Scientist: The target is an acyl carrier protein from Streptosporangiaceae, or possibly one domain of it. The site is a mostly helical surface bordered by loops, and the binder is a helical minibinder of 83 residues.

Target sequence: MIVRIVPVHRFYGSSLVIRQQISEQVRQLILAQRISAEIREVPESASLTYDLGLDSLQLASLIAAIKEKIADMEFTPWYVDSGRNGQDTVGGLVDYIAERVVRTPADTVADQS

Starting binder: PTAEELERQMEELLRIAREIFAEIYDYIREKAREAAEGDEEELEDYLRFGDRVTRSTARGEVNAVRYYQRLIAEAEAEAAANN

Colleague: The structures and binding effects may be plausible, but all are computed, not measured. Each variant is built on the best design so far and compared with it, and only an improvement is carried forward.

Scientist: What does mutating the binder's phenylalanine 49 to isoleucine do to affinity?

Colleague: It reduces predicted affinity. From the binder's second helix, Phe49 lies against the target's Tyr79, Val80, Gly83 and Arg84. Isoleucine reaches only the last two, and binder Phe21 loses contact with target Ala60. Being hydrophobic is apparently not enough here, as the patch seems to need a broad ring.

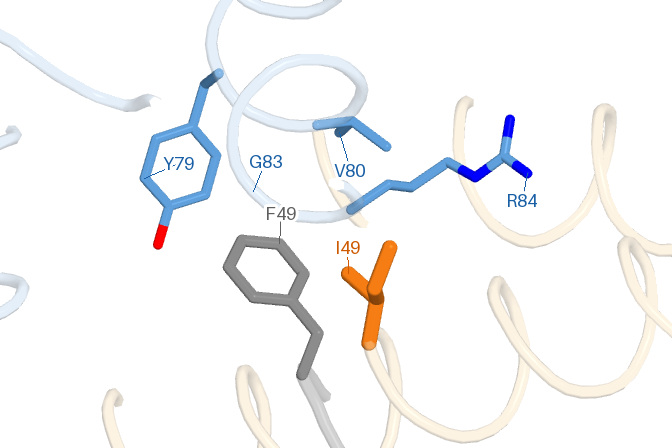
Phenylalanine 49 to isoleucine, with the old side chain gray, the new one orange, and target Tyr79, Val80, Gly83 and Arg84 blue. Only one of the repeated predictions is pictured each time, with dashes for its possible hydrogen bonds; a bond that most other predictions lack is treated as absent in the text.

Scientist: Would you expect leucine 13 to isoleucine to loosen the binder's hold?

Colleague: No, the modelled hold is about the same. Leu13, in the first helix, only grazes target Leu57 and Ser61. Isoleucine settles against both, but binder Phe21 loses target Ala60, so gain and loss may cancel.

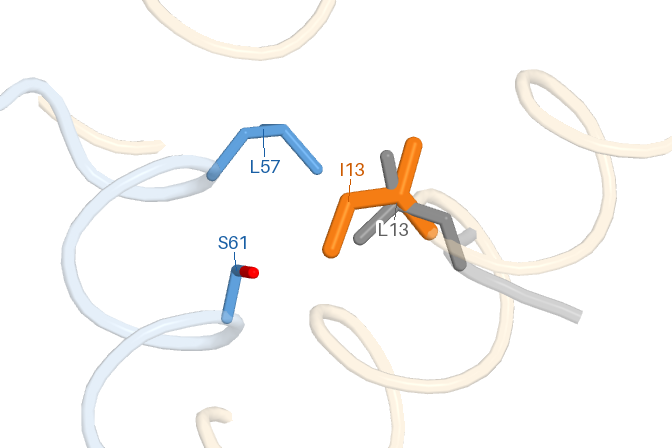
Leucine 13 to isoleucine, beside target Leu57 and Ser61.

Scientist: After mutating the binder's serine 56 to aspartate, does binding go down?

Colleague: No, it is predicted to stay about level. This second-helix serine forms hydrogen bonds with the target's own Ser56, including its backbone. Aspartate bonds to that residue through its own backbone instead, which may be enough to compensate.

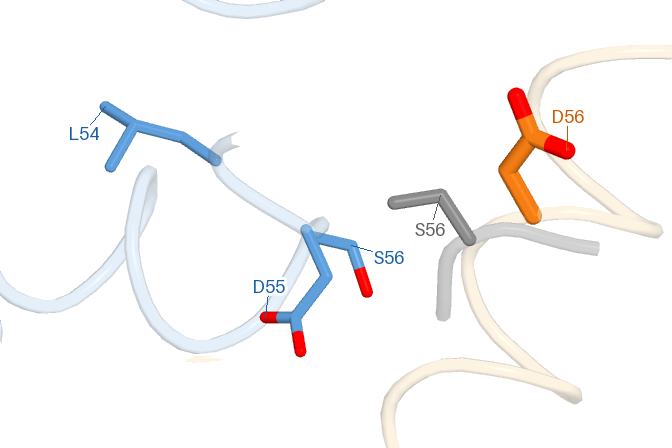
Binder serine 56 to aspartate, near target Leu54, Asp55 and Ser56.

Scientist: In which direction do isoleucine 20 to methionine, isoleucine 24 to tyrosine and glutamate 42 to leucine together push binding?

Colleague: Steeply downward, in the prediction. On the first helix, Ile20 rests on target Ala60 and Ile63, and Ile24 on target Thr76 and Tyr79. Glu42, on the second, just brushes target Arg84. The variant cannot be placed reliably, so its contacts are unknown. Larger side chains may crowd the first helix's face, but no single mutation can be blamed.

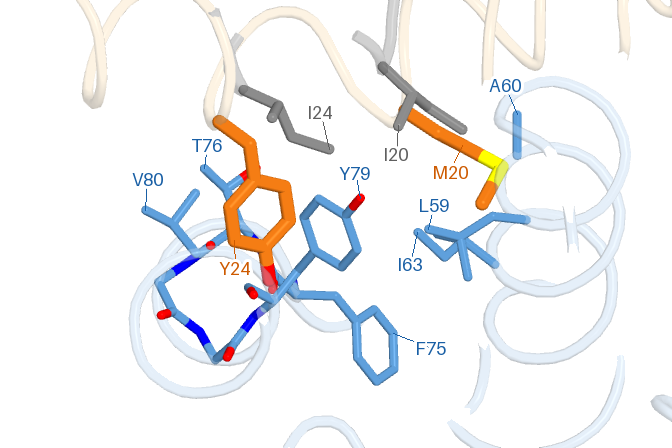
Isoleucine 20 to methionine and isoleucine 24 to tyrosine, laid onto the earlier design's pose near target Ala60, Ile63, Thr76 and Tyr79.

Scientist: Is the variant with isoleucine 24 to serine, isoleucine 28 to valine and the binder's alanine 64 to glutamate predicted to be an improvement?

Colleague: No, a large step backward. Binder Ile24 and Ile28 cover target Thr76, Tyr79 and Val80, while binder Ala64 skims target Leu57. Again, no trustworthy arrangement emerges. Shrinking two hydrophobic side chains and putting a charge beside a leucine could each contribute.

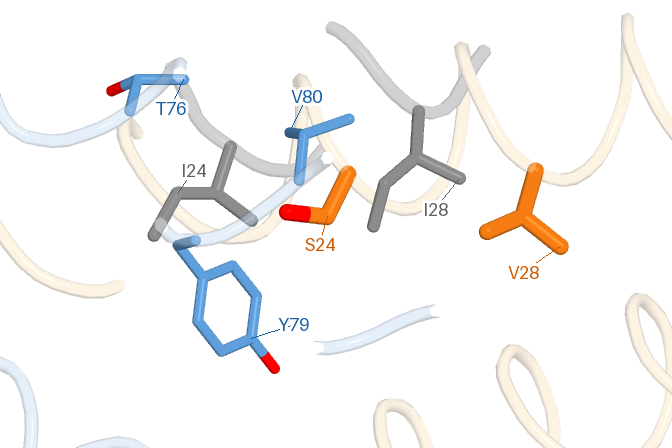
Isoleucine 24 to serine and isoleucine 28 to valine, with target Thr76, Tyr79 and Val80.

Scientist: What does the binder's alanine 64 to serine do to affinity?

Colleague: It leaves computed affinity much as it was. This second-helix position goes from skimming target Leu57 to resting against it, but a small polar group probably gains little from a hydrocarbon neighbour.

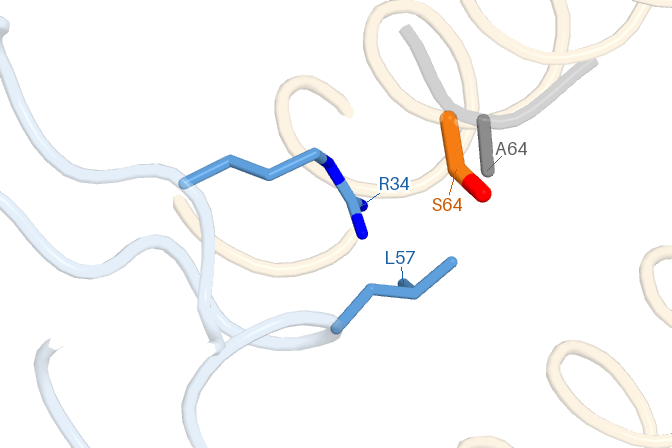
Binder alanine 64 to serine, with target Arg34 and Leu57.

Scientist: Would you expect phenylalanine 21 to tyrosine to loosen the hold?

Colleague: No, the predicted hold is essentially unchanged. Phe21, in the first helix, touches target Ser56, Ala60 and Tyr79. Tyrosine keeps only the first of these and adds a hydrogen bond to its backbone, apparently an even trade.

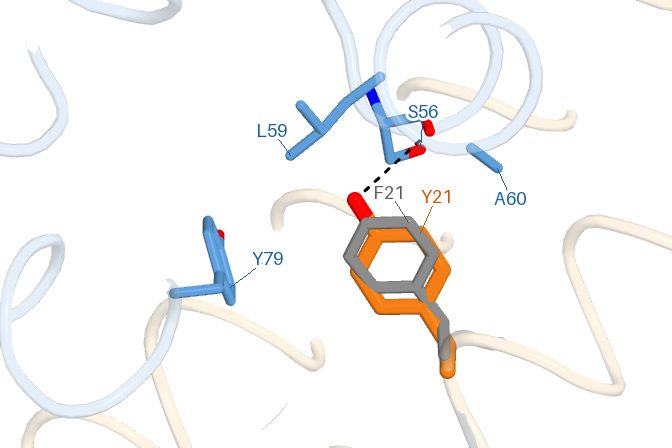
Phenylalanine 21 to tyrosine, among target Ser56, Leu59, Ala60 and Tyr79.

Scientist: After the threonine 57 to phenylalanine mutation, does binding go down?

Colleague: No, predicted binding goes up instead. Thr57, in the second helix, hydrogen-bonds to target Ser56 through both backbone and side chain. Phenylalanine keeps the backbone bond and lays its ring over target Ser56 and Leu57. Covering that leucine plausibly outweighs losing both the hydroxyl's bond and binder Phe21's contact with target Tyr79. Phe57 is carried forward in the best design so far.

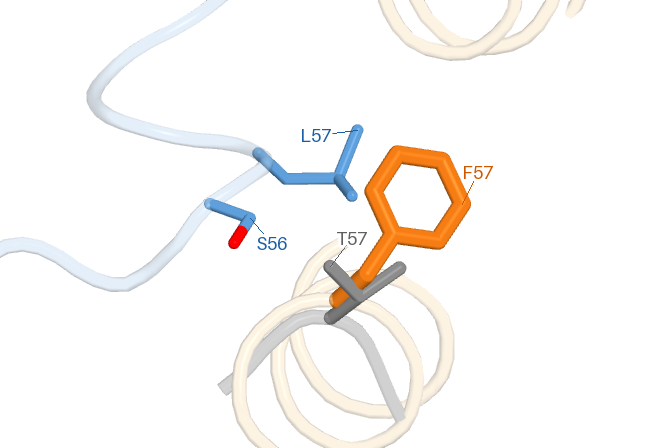
Threonine 57 to phenylalanine, beside target Ser56 and Leu57.

Scientist: In which direction does phenylalanine 49 to glutamate push binding?

Colleague: Sharply downward, as modelled. Glutamate still touches target Arg84 but gives up Tyr79, Val80 and Gly83, and no salt bridge appears in return. Target Ser56 also loses its contact with binder Phe21 and its bond to the Phe57 backbone. As with isoleucine, the ring's coverage is gone, and a charge probably suits this largely nonpolar patch poorly.

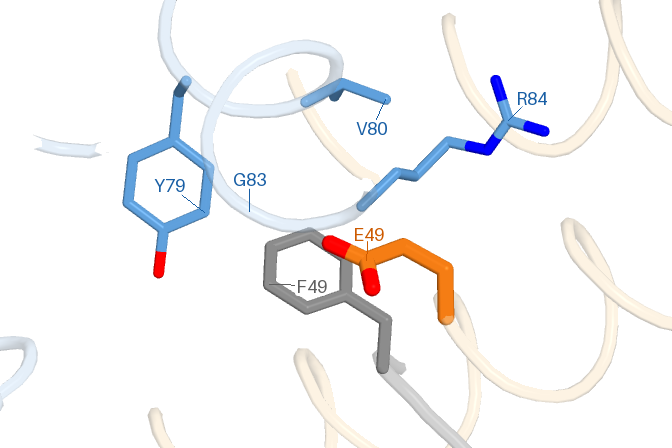
Phenylalanine 49 to glutamate, with target Tyr79, Val80, Gly83 and Arg84.

Scientist: Is the binder's serine 56 to leucine predicted to improve on the best design so far?

Colleague: No, it is a step backward. The hydrogen bonds to target Ser56 vanish, and leucine sits against the target's charged Asp55. Since aspartate kept a bond and was tolerated earlier, some polar link here seems to matter.

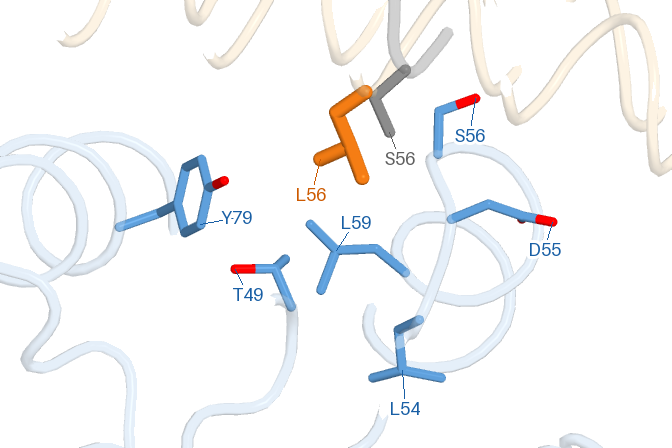
Binder serine 56 to leucine, near target Leu54, Asp55 and Ser56.

Scientist: What do arginine 52 to lysine, alanine 58 to arginine and arginine 70 to glutamate do to affinity?

Colleague: Together they reduce predicted affinity. All lie in the second helix. Arg52 leans on target Tyr50 and hydrogen-bonds to it and to the backbone of target Gly83 and Arg84. Lysine, lacking arginine's broad array of donors, finds no lasting partner. The other two positions make no steady contact before or after, so losing Arg52 is the likeliest cause, though it isn't tested alone.

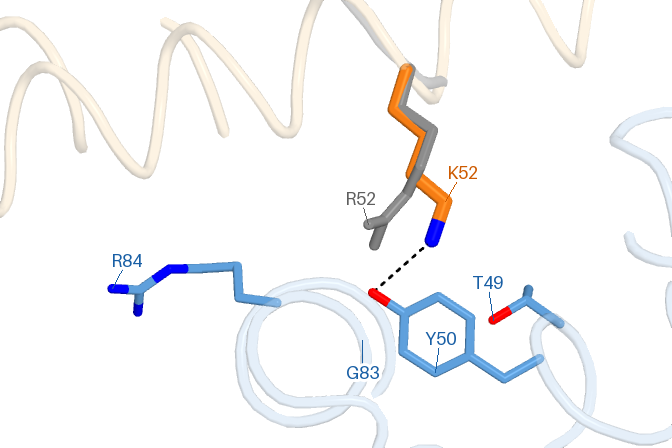
Arginine 52 to lysine, with target Tyr50, Gly83 and Arg84.

Scientist: Would you expect glycine 60 to isoleucine to loosen the hold?

Colleague: Yes, the modelled hold loosens greatly. Gly60, in the second helix, lightly touches target Asp55 and Leu57. Isoleucine presses on both and on target Ser56, while binder Ala17, Ile20 and Phe21 lose target Leu57, Ile63 and Ser56, respectively. The bulk seems to wedge the first helix out of place, despite new bonds from binder Glu23 to target Thr76 and binder Glu42 to target Arg84.

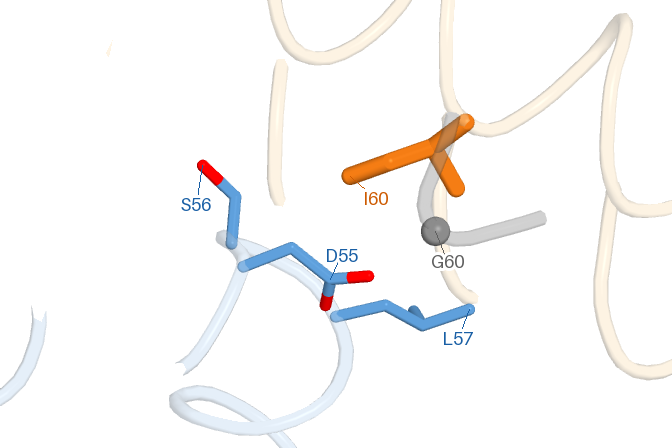
Glycine 60 to isoleucine, with target Asp55, Ser56 and Leu57.

Scientist: After tyrosine 67 to lysine, does binding drop?

Colleague: No, computed binding stays roughly level. Tyr67, in the second helix, hardly reaches target Arg34, and lysine makes no stable contact, so there is probably little to lose.

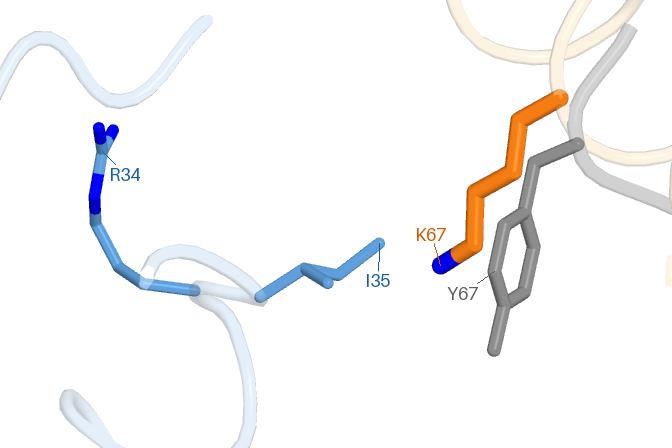
Tyrosine 67 to lysine, near target Arg34 and Ile35.

Scientist: Which way does alanine 17 to leucine push binding?

Colleague: Downward, by prediction. Either side chain meets target Leu57 from the first helix, but with leucine, binder Ile20 loses target Ala60 and Ile63, and binder Phe21 loses target Ser56. New polar links to target Ser56, Thr76 and Arg84 don't make up for it. As at binder position 60, a small residue seems to let its neighbours seat properly.

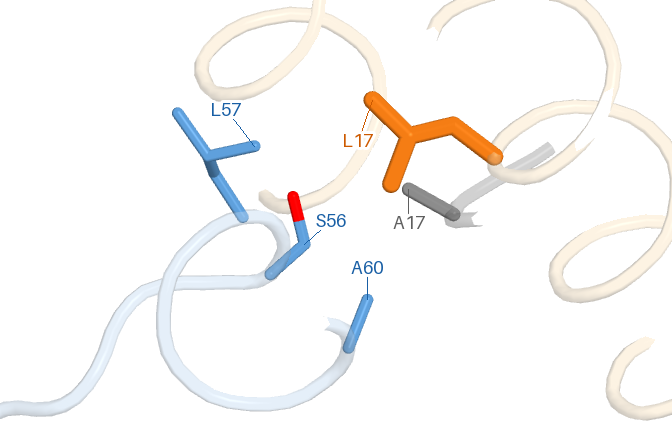
Alanine 17 to leucine, with target Ser56, Leu57 and Ala60.

Scientist: Is the isoleucine 20 to alanine variant predicted to be an improvement?

Colleague: No, a step back. Isoleucine spans target Ala60 and Ile63, whereas alanine scarcely reaches Ala60. Target Ser56 also loses binder Phe21 and its bond to the Phe57 backbone. This hydrophobic patch appears to need more than a methyl group.

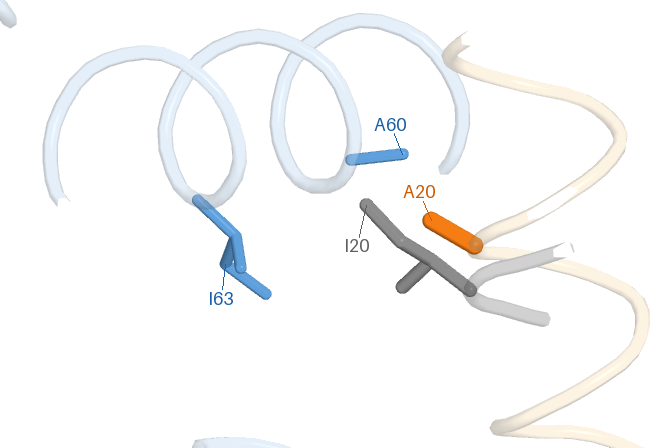
Isoleucine 20 to alanine, beside target Ala60 and Ile63.

Scientist: What do leucine 13 to glutamate, lysine 31 to alanine and valine 53 to isoleucine do to affinity?

Colleague: They raise predicted affinity. Binder position 13 exchanges contact with target Leu57 for a salt bridge to target Arg34. On the second helix, Val53 only grazes target Ser56 and Tyr79, whereas Ile53 bonds to that serine through its backbone, as the Phe57 backbone lets go. Binder Ile20 also gains target Ala64. Position 31, in the first helix, makes no steady contact either way. The charge pairing is an appealing explanation, but the credit can't be divided. All three mutations are carried forward.

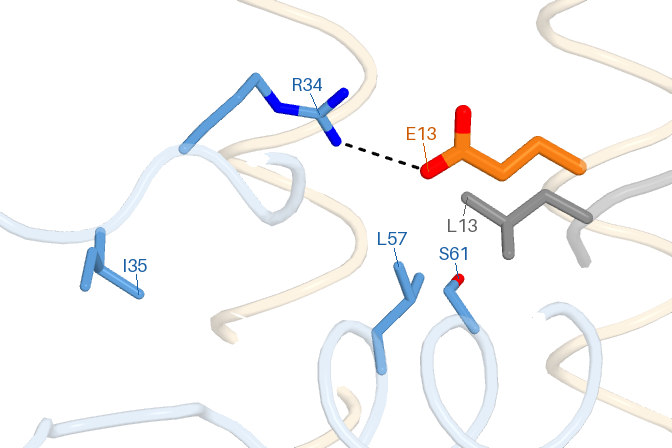
Leucine 13 to glutamate, with target Arg34, Ile35, Leu57 and Ser61.

Scientist: Would you expect phenylalanine 49 to tyrosine, the binder's serine 56 to aspartate and phenylalanine 57 to tyrosine to loosen the hold?

Colleague: Yes, the predicted hold is far looser. Tyr49 hydrogen-bonds to the backbone of target Tyr79 instead of lying against that residue. Binder Asp56 loses the serine's bonds to target Ser56, and Tyr57 keeps only target Leu57. Elsewhere, binder Ile53 loses its bond and Ile20 loses target Ala64, though binder Phe21 regains target Tyr79. Burying several more polar groups may be costly, but their separate effects are unresolved.

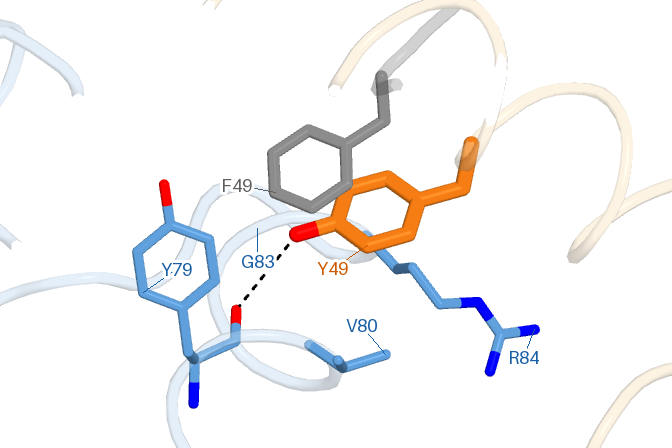
Phenylalanine 49 to tyrosine, with target Tyr79, Val80, Gly83 and Arg84.

Scientist: After isoleucine 24 to valine, does binding go down?

Colleague: No, it stays about level in the prediction. Valine is one carbon smaller but still branched and hydrophobic, and it keeps the contacts with target Thr76 and Tyr79. With no clear gain, Ile24 stays.

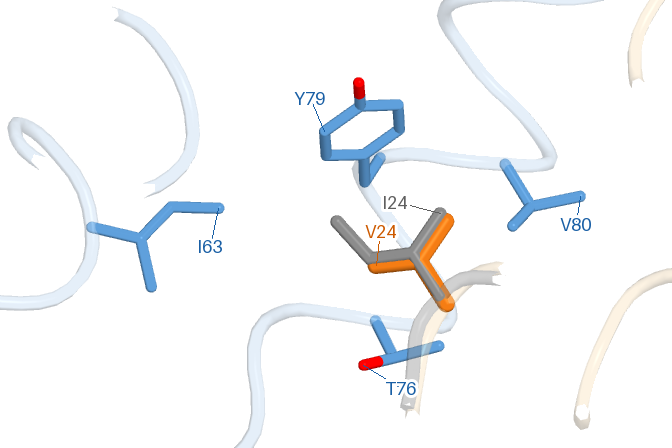
Isoleucine 24 to valine, among target Ile63, Thr76, Tyr79 and Val80.

Scientist: In which direction do glutamate 23 to methionine, tyrosine 27 to aspartate and arginine 52 to glutamine push binding?

Colleague: Downward, as computed. On the first helix, Met23 removes a negative charge near target Glu74, but Asp27 puts one back. Tyr27 covers target Thr76, Pro77 and Val80, whereas aspartate touches and hydrogen-bonds to Thr76 alone. Gln52 loses the bond to target Gly83's backbone, and binder Ile24 slips off target Thr76. Any of these losses may matter, and new contacts from binder Ile20 and Glu42 to target Lys67 and Arg84 don't offset them.

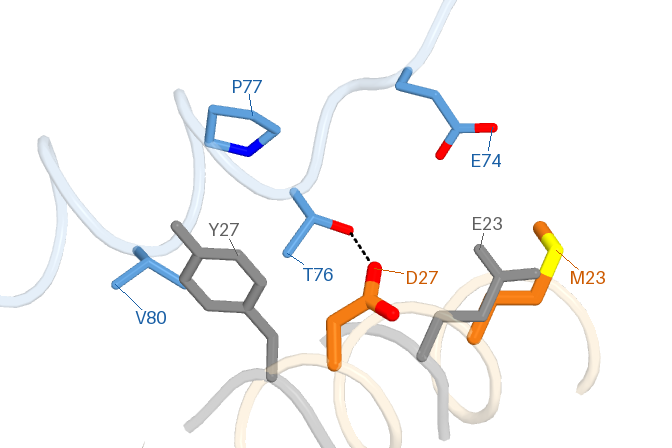
Tyrosine 27 to aspartate and glutamate 23 to methionine, with target Glu74, Thr76, Pro77 and Val80.

Scientist: Which design is best overall?

Colleague: The one combining threonine 57 to phenylalanine, leucine 13 to glutamate, lysine 31 to alanine and valine 53 to isoleucine. It is predicted to bind far better than the start, and its interface is modelled with confidence.

Its sequence is: PTAEELERQMEEELRIAREIFAEIYDYIREAAREAAEGDEEELEDYLRFGDRITRSFARGEVNAVRYYQRLIAEAEAEAAANN

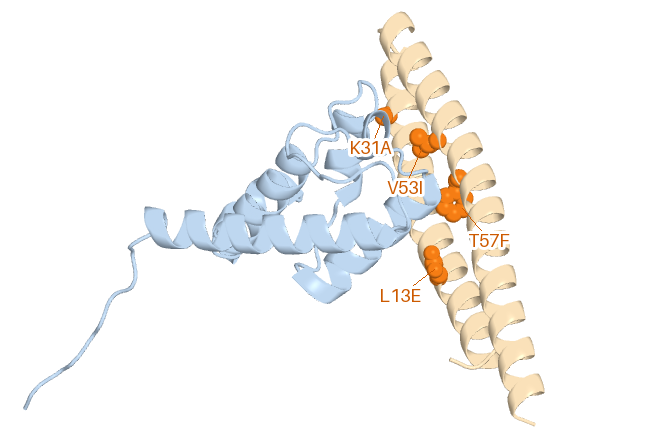
The whole final complex, with the target pale blue, the binder pale orange and the side chains that differ from the start as orange spheres.

Scientist: So what does this target want from a binder?

Colleague: The predictions favor a closely fitted hydrophobic face. That means rings at binder Phe49 over target Tyr79, Val80, Gly83 and Arg84, at binder Phe57 over target Ser56 and Leu57, and probably at binder Tyr27 by target Pro77. It also means branched side chains: Ile20 against target Ala60 and Ile63, and isoleucine or valine at binder position 24. Binder Ala17 and Gly60 are best kept small.

Among polar contacts, they favor a hydrogen bond from binder position 56 to target Ser56. Binder Arg52 reaching target Gly83 and binder Glu13 paired with target Arg34 also look useful, as may Ile53, though that evidence comes from combined mutations. They disfavor replacing the Phe49 ring, trimming Ile20 to alanine, adding several polar groups to the contact face at once, and adding bulk that gains one contact while displacing its neighbours.